Interviewer: The target is UPF0434 protein C7450_105185 from Pseudomonadota: MTNEPTSPANPASDEPSVAEGTRVDPKLLEILVCPLTKANLEYDAARQELISRPAKLAYPIRDGIPIMLPEEARSIE

The starting antibody Fv is: VH: QVQLVQSGAEVKKPGASVKVSCKAFGYTSTLSGSHWVRQAPGQGLEWVGWIDLYDGFTRYAQKFQGRVTMTRDTSISTAYMELSRLRSDDTAVYYCARTDKGSSYLAFPYWGQGTMVTVSS VL: DIQMTQSPSSVSASVGDRVTIACQASQSVSSYLNWYQQRPGKAPQLLIYKASNLHSGVPSRFSGSGSGTDFTLTINSLQPEDFATYYCQQDLDLPATFGGGTKLEIK

Predicted starting complex, target first:
């Protein structure tokens, strides 16, 4: 678990920073598949998402934990 | 083909701000983000941050948090990076870079030509 | 942050030579590793993504290998246009971090 402190605030600093949180285990990125299509997923590190192109869904990764629930996923394209 | 064109070189005094623009020509993907990477003279590459061009969500490297603001104007396909409270060690070429859909989301196949920002007294 | 260490910092070689450049991550990045070429005065250009996949238009004399923490860029039969600086970059997590670069010079 990585426990890095959040950056100190400055004016107009409600922008999120690249900071605290548990990093996703890269072994999970290799084994997880879309629960709807069983297809392999694409990892989007910038948004912390696992993308299923066939399902047109982006599953969130929260605090390094993939949330493989379609109802939690963002619709894409 | 995607082409990224940046605003021209800037000379600034310490304490000032600079705003660099990056206009995109060509295809825009909903998974595309505008990243900013800088390179001090004779030095390596340093990631500054990114902005999601669809919804404006941003993430910044911790050393720039509180001094950098990234915005976009989708009507003119342009992303902006503003860096405030400039110091001499902010002297660098600032690149915008974009990811490509369907390969790696942090690999940068598209780069602007760079904008030299010089901070000197 | 994940730190990337490149070696050597520079290498001198002749046209036709085989050159190998190493990159080491401070922790496993699986295969989330990219390589860039930067010619003087130019922006970087993507060569290889996901450790071993050639980007479109990149000559087959370039290859990448490795996984985890240790990665290699290999240039077979060096050409005059290959004299440049090369950077590795991890893309498992933000901030995206780059190696310090390897300058490839003509002997």
């Amino acid at each position: 678990m990585t426990n890095e402190p959040t950056s100190p605030a400055n004016p107009a600093s409600d922008e999120p920073s690249v900071a605290e949180g548990t990093r996703v285990d890269p072994k999970l990125l290799e084994i997880l598949v879309c629960p709807l299509t069983k297809a392999n997923l694409e990892y989007d590190a910038a948004r912390q998402e696992l993308i299923s192109r066939p399902a047109k869904l982006a599953y969130p990764i929260r605090d390094g934990i993939p949330i493989m629930l379609p109802e939690e996923a963002r619709s894409i394209e | 083909q995607v082409q990224l064109v940046q605003s021209g070189a800037e000379v600034k005094k310490p304490g000032a701000s600079v705003k660099v623009s990056c206009k995109a020509f060509g295809y825009t993907s909903t998974l595309s983000g505008s990243h900013w990477v800088r390179q001090a003279p004779g030095q390596g590459l340093e990631w500054v941050g990114w902005i999601d061009l669809y919804d404006g969500f941003t993430r910044y490297a911790q050393k720039f948090q509180g001094r950098v603001t990234m915005t976009r104007d989708t009507s003119i396909s342009t992303a902006y990076m503003e860096l405030s409270r400039l110091r001499s060690d902010d002297t660098a070429v600032y690149y915008c870079a974009r990811t490509d859909k369907g390969s790696s989301y942090l690999a940068f196949p598209y780069w602007g030509q760079g904008t030299m920002v010089t901070v000197s007294s | 942050d994940i730190q990337m260490t490149q070696s050597p910092s520079s290498v001198s070689a002749s046209v036709g030579d085989r050159v190998t450049i190493a990159c080491q991550a401070s922790q496993s990045v699986s295969s989330y590793l990219n390589w860039y070429q930067q010619r003087p005065g130019k922006a970087p250009q993507l060569l290889i993504y996901k450790a071993s996949n050639l980007h479109s238009g990149v000559p087959s004399r370039f290859s990448g290998s490795g996984s985890g923490t240790d990665f290699t860029l290999t240039i077979n039969s060096l050409q005059p246009e290959d004299f440049a600086t090369y950077y590795c970059q991890q893309d498992l997590d933000l901030p995206a971090t780059f190696g310090g670069g390897t300058k490839l010079e003509i002997k």

Designer: All structures and effects on binding described here are computed predictions, not laboratory measurements.

Interviewer: Numbering each chain sequentially, the first step is heavy Y105L, in CDR-H3. What does the tyrosine touch?

Designer: Its contacts are unknown, because the starting design has no reliable placement on the target. With leucine, the score is about level. The placement stays uncertain, and the start remains the running best.

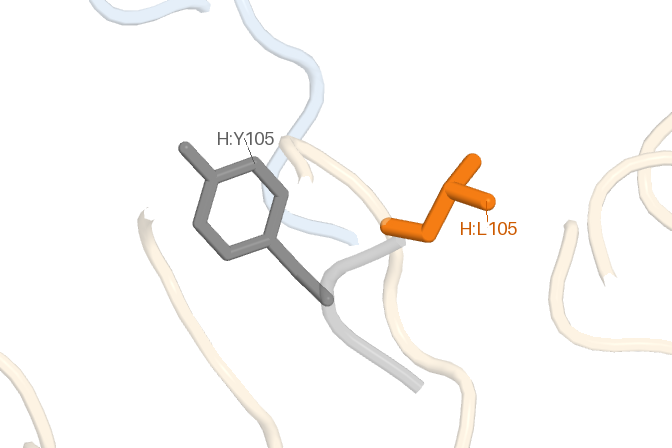
Heavy Y105L is overlaid on the variant's pose, with the old side chain gray, the new one orange, and no target residue (blue in other close-ups) near enough to draw. Each close-up shows one of several predicted models, with close polar atoms joined by dashes; some don't hold up in repeat predictions, and the text doesn't count them.

Interviewer: What about heavy D52N, in CDR-H2?

Designer: The aspartate likewise has no assignable partner. Its neutral counterpart is expected to reduce affinity, so D52 stays. The charge may matter, but there are no trustworthy contacts to show why.

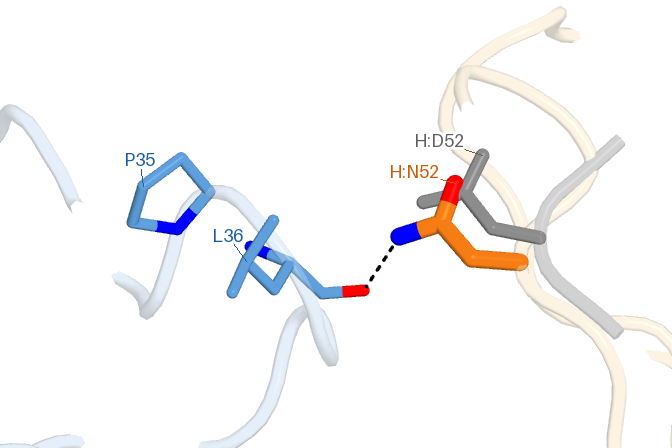
Heavy D52N is overlaid on the variant's pose near target P35 and L36.

Interviewer: And heavy R59W together with heavy Y105E?

Designer: Neither original residue has known contacts. The pair is inferior by the score and is dropped. The binding mode is still unresolved, and the two effects cannot be separated.

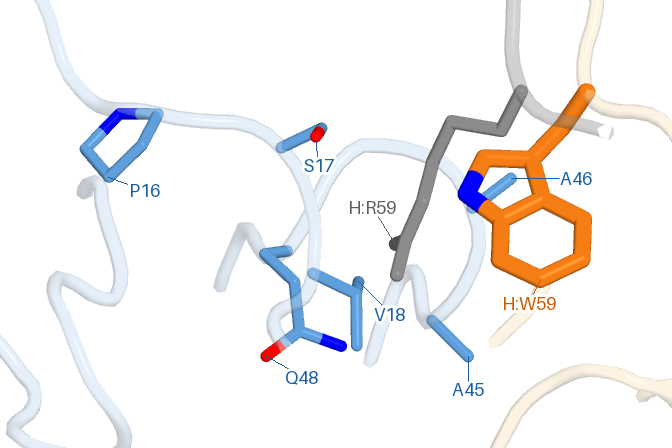
Heavy R59W is shown with target P16, S17, V18, A45, A46 and Q48.

Interviewer: In CDR-L3, what happens with light D91F and L94R?

Designer: From the same uncertain start, the modelled interface improves, and this becomes the running best. The antibody now has a defined position. Light F91 rests against target A45 and A46. Light R94 hydrogen-bonds through its backbone to target R23, touches target A46 and bonds to that alanine's backbone. A phenyl ring plausibly suits two small nonpolar side chains better than a carboxylate does, though either mutation could contribute.

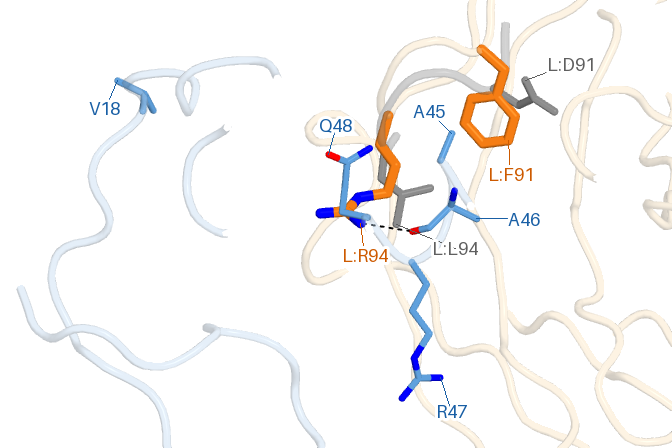
Light D91F and L94R are shown with target V18, A45, A46, R47 and Q48.

Interviewer: How does heavy F57K fare on that background?

Designer: This CDR-H2 phenylalanine lies against target R47. With lysine, the modelled interaction gets weaker, so F57 is retained. No dependable pose emerges. A positive charge beside arginine could be unfavorable, but any such cost may depend on the surrounding residues.

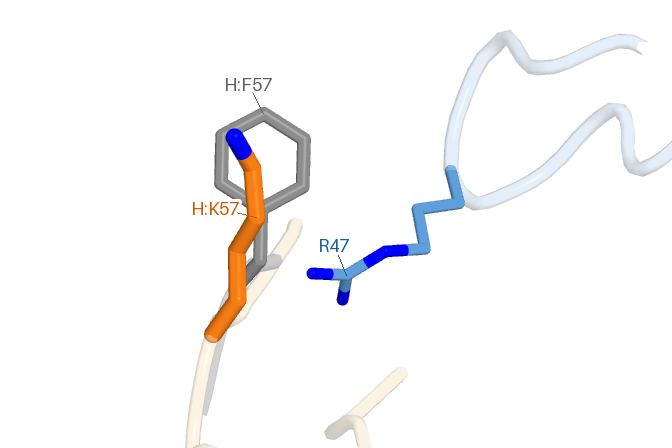
Heavy F57K is shown beside target R47.

Interviewer: The next step combines heavy L106V and light D93R. What do those positions contact?

Designer: Heavy L106, in CDR-H3, sits against target Y43 and A45. Light D93, in CDR-L3, forms a salt bridge with target R23 and a hydrogen bond to target Q48. The variant is far inferior by the score and is discarded. Its placement is unclear. Reversing the charge beside target R23 may cause repulsion, but the shorter, beta-branched valine could also be responsible.

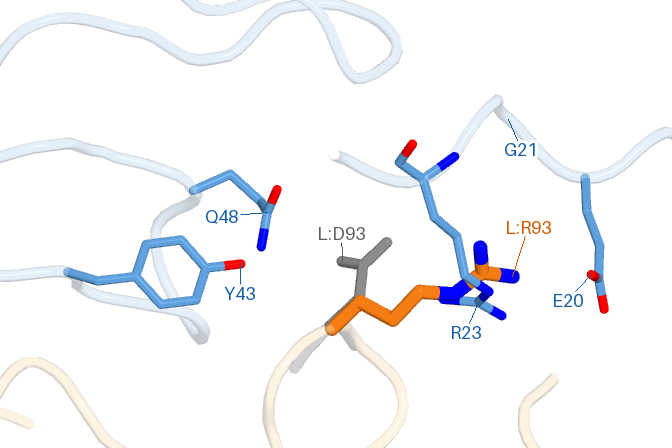
Light D93R is laid onto the earlier pose near target E20, G21, R23, Y43 and Q48.

Interviewer: What does light F91S do by itself?

Designer: It replaces the ring covering target A45 and A46, and is expected to reduce affinity sharply. The antibody no longer settles convincingly. Serine is probably too small and polar to cover the alanines, and this single mutation supports keeping F91.

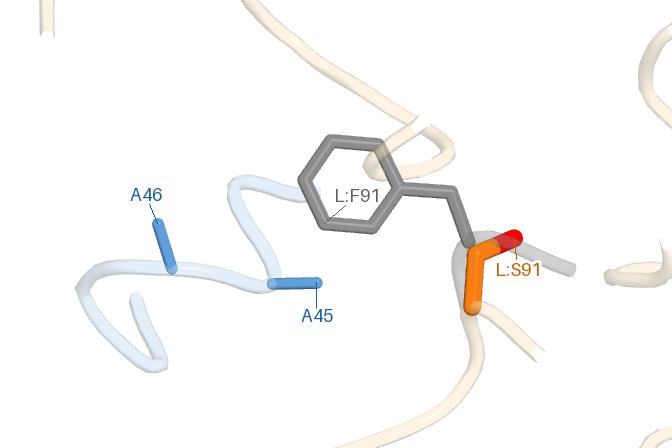
Light F91S is shown with target A45 and A46.

Interviewer: Suppose two tyrosines go in, as heavy D52Y and light F91Y?

Designer: In the running best, heavy D52 forms a salt bridge with target R47, while light F91 meets the alanine pair. The modelled interface deteriorates greatly, and neither mutation is kept. New contacts cannot be assigned. Losing the salt bridge, adding bulk or burying a hydroxyl beside the alanines might each contribute.

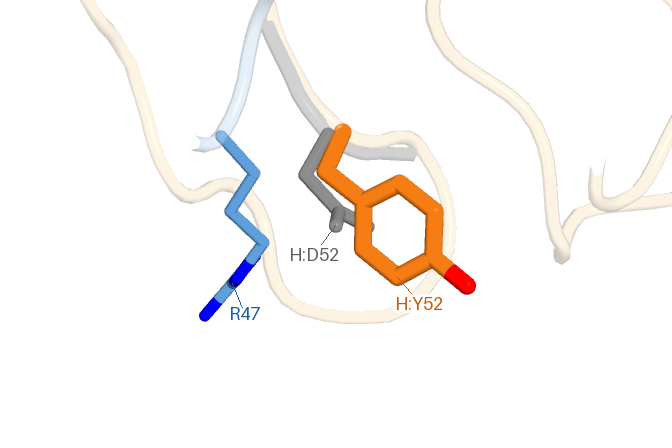
Heavy D52Y is laid onto the earlier pose beside target R47.

Interviewer: What comes of heavy H35Y with light D93S?

Designer: Heavy H35, in CDR-H1, only grazes target A46, and light D93 engages target R23 and Q48. The modelled interaction gets much weaker, leaving the running best unchanged. Without a reliable pose, I can only suggest that tyrosine crowds target A46 or that serine gives up useful polar contacts.

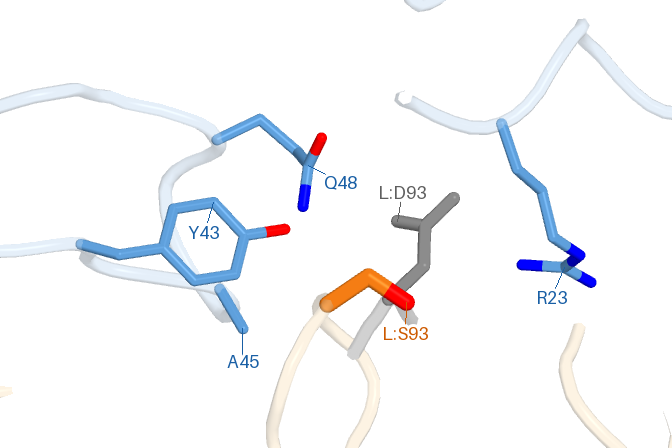
Light D93S is laid onto the earlier pose with target R23, Y43, A45 and Q48.

Interviewer: And heavy W50Y paired with light R94D?

Designer: Heavy W50, in CDR-H2, leans on target A46 and R47, and light R94 has its hydrogen bonds to target R23 and A46. Predicted affinity is essentially unchanged, so the running best stands.

The pose moves. Both new residues touch target A46, and heavy Y50 hydrogen-bonds to target D44, but the arginine's bonds are gone. Heavy S32 gains hydrogen bonds to target E42 and R53, while some light-chain packing disappears and heavy D52 approaches the like-charged target D44. Gains and losses seem to cancel.

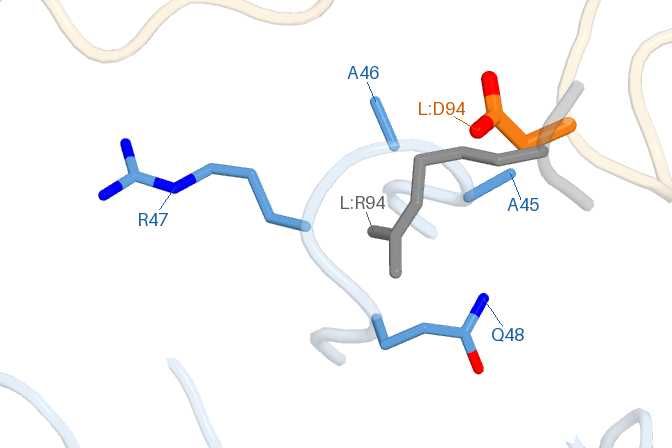
Light R94D is shown with target A45, A46, R47 and Q48.

Interviewer: How about light Y32F and F91L?

Designer: Light Y32, in CDR-L1, nestles against target L29 and Y43, and light F91 covers the alanines. By the score, this variant is markedly inferior, and it is set aside. Its position is unresolved. Leucine may fit the alanines less well than a flat ring, although the missing hydroxyl at light 32 could matter too.

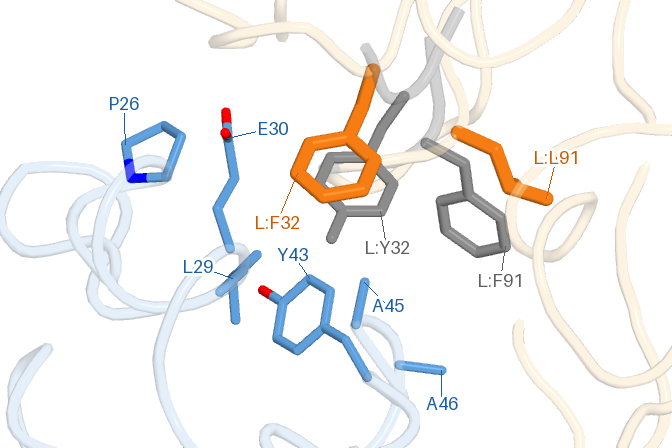
Light Y32F and F91L are shown with target P26, L29, E30, Y43, A45 and A46.

Interviewer: What is the effect of heavy L106N alone?

Designer: The leucine makes nonpolar contact with target Y43 and A45. Asparagine is expected to enhance affinity greatly, giving a new running best. The antibody shifts, and heavy N106 hydrogen-bonds to the backbones of both residues while still touching A45. The likely reason is that its amide satisfies backbone polar groups, which leucine cannot do. A patch with hydrophobic side chains can still favor a polar partner.

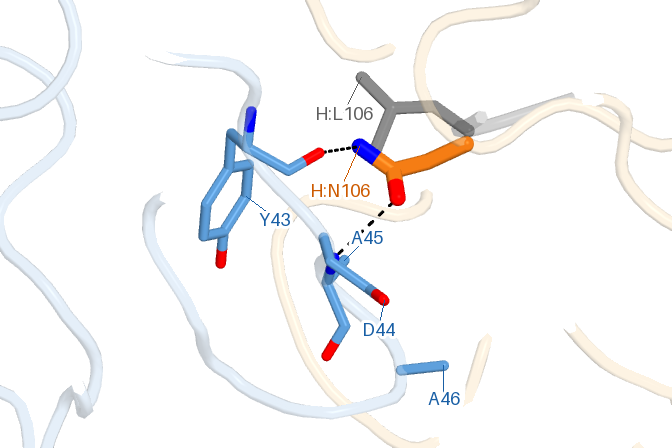
Heavy L106N is shown with target Y43, D44, A45 and A46.

Interviewer: From there, what do heavy G102L and light R94L do?

Designer: Heavy G102, in CDR-H3, hydrogen-bonds through its backbone to target E42, and light R94 still bonds to target R23 and A46. The combination is superior by the score and becomes the running best.

Those bonds disappear: heavy L102 just brushes target R53, and light L94, the starting residue again, rests on target Q48. Heavy R59 gains hydrogen bonds to the backbones of target A46 and R47. Light Q27 replaces light I2 against target R23, and light D93 loses its bond to target Q48. Removing one arginine may let another reach the target loop, but neither mutation can be credited alone.

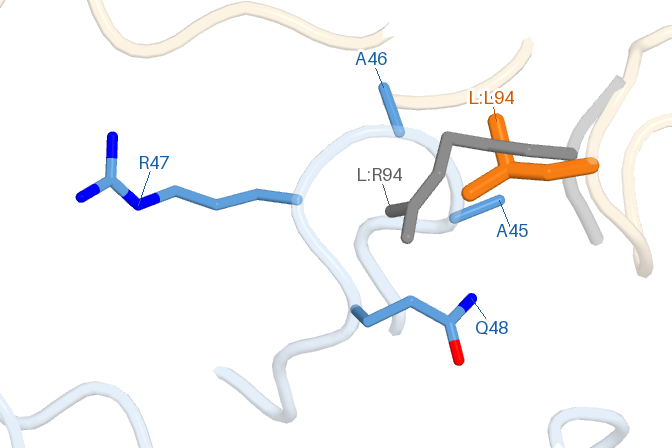
Light R94L is shown with target A45, A46, R47 and Q48.

Interviewer: What if heavy F57K now accompanies light D93A?

Designer: Heavy F57 lies against target R47, and light D93 retains its salt bridge with target R23. The modelled interaction holds about steady, and the mutations are not carried forward. Heavy K57 scarcely reaches R47, while light A93 touches R23 without the charge pairing. Light Q27 and L92 lose their packing against target R23 and Y43, respectively.

The contacts do not explain this tolerance. Perhaps the backbone bonds from heavy N106 and R59 make these positions less critical than before.

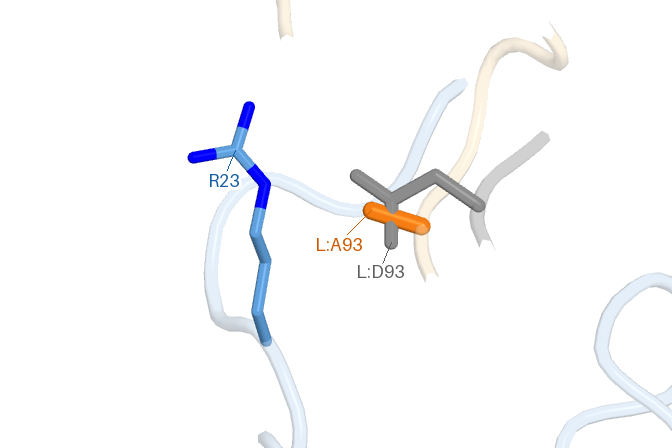
Light D93A is shown beside target R23.

Interviewer: And heavy R59F?

Designer: This CDR-H2 arginine bonds to the backbones of target A46 and R47 and lies along target Q48. With phenylalanine, the modelled interface deteriorates severely, so R59 stays. In the altered pose, heavy F59 makes only glancing contact with target P16. Heavy D55 loses its salt bridge with target R47, and light L92 its packing against target Y43. The arginine probably anchors the loop with hydrogen bonds that a phenyl ring cannot supply.

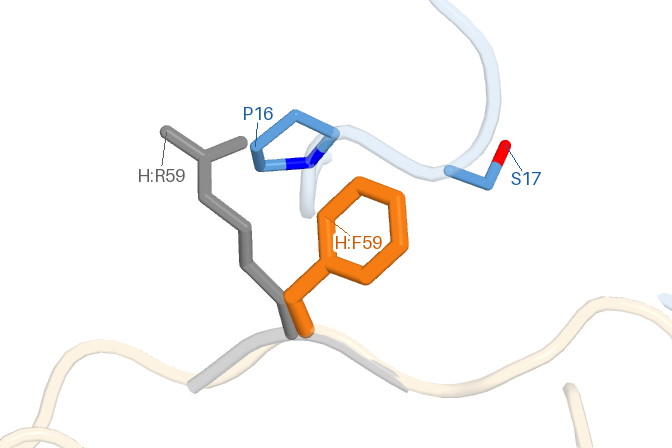
Heavy R59F is overlaid on the variant's pose near target P16 and S17.

Interviewer: Which design ranks highest overall?

Designer: The one that differs from the start by heavy G102L, heavy L106N and light D91F. It is far superior to the start by the score, with a confidently predicted interface. Its sequence is: VH: QVQLVQSGAEVKKPGASVKVSCKAFGYTSTLSGSHWVRQAPGQGLEWVGWIDLYDGFTRYAQKFQGRVTMTRDTSISTAYMELSRLRSDDTAVYYCARTDKLSSYNAFPYWGQGTMVTVSS VL: DIQMTQSPSSVSASVGDRVTIACQASQSVSSYLNWYQQRPGKAPQLLIYKASNLHSGVPSRFSGSGSGTDFTLTINSLQPEDFATYYCQQFLDLPATFGGGTKLEIK

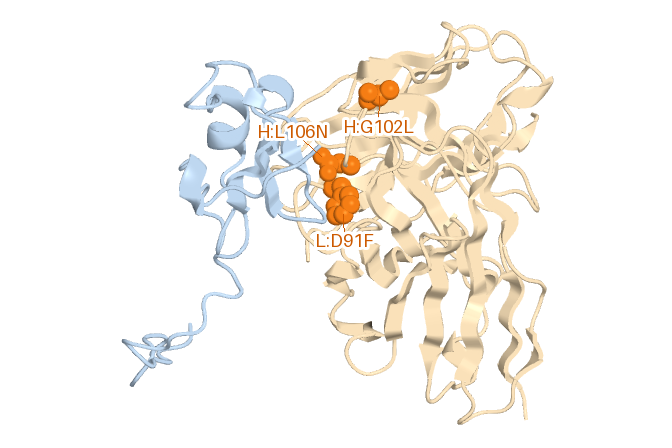
The whole complex shows the target in pale blue and the binder in pale orange, with side chains that differ from the start as orange spheres.

Interviewer: So what does this target want from a binder?

Designer: The predictions favor a grip on target Y43 through Q48. Single mutations support three anchors: an amide at heavy 106 and an arginine at heavy 59 to hydrogen-bond to the target backbone, and a phenyl ring at light 91 over target A45 and A46.

Around these, target R47 meets the acidic heavy D52 and D55 and the aromatic heavy W50 and F57, while light Y32 and L92 cover target Y43. Heavy 50 and 57 and light 93 and 94 appear more flexible, though only in certain combinations.

The predictions disfavor serine at light 91, phenylalanine at heavy 59 and removing the acid at heavy 52. With less certainty, since these come from paired mutations, they also argue against tyrosine or leucine at light 91, extra bulk at heavy 35 and a positive charge at light 93, facing target R23.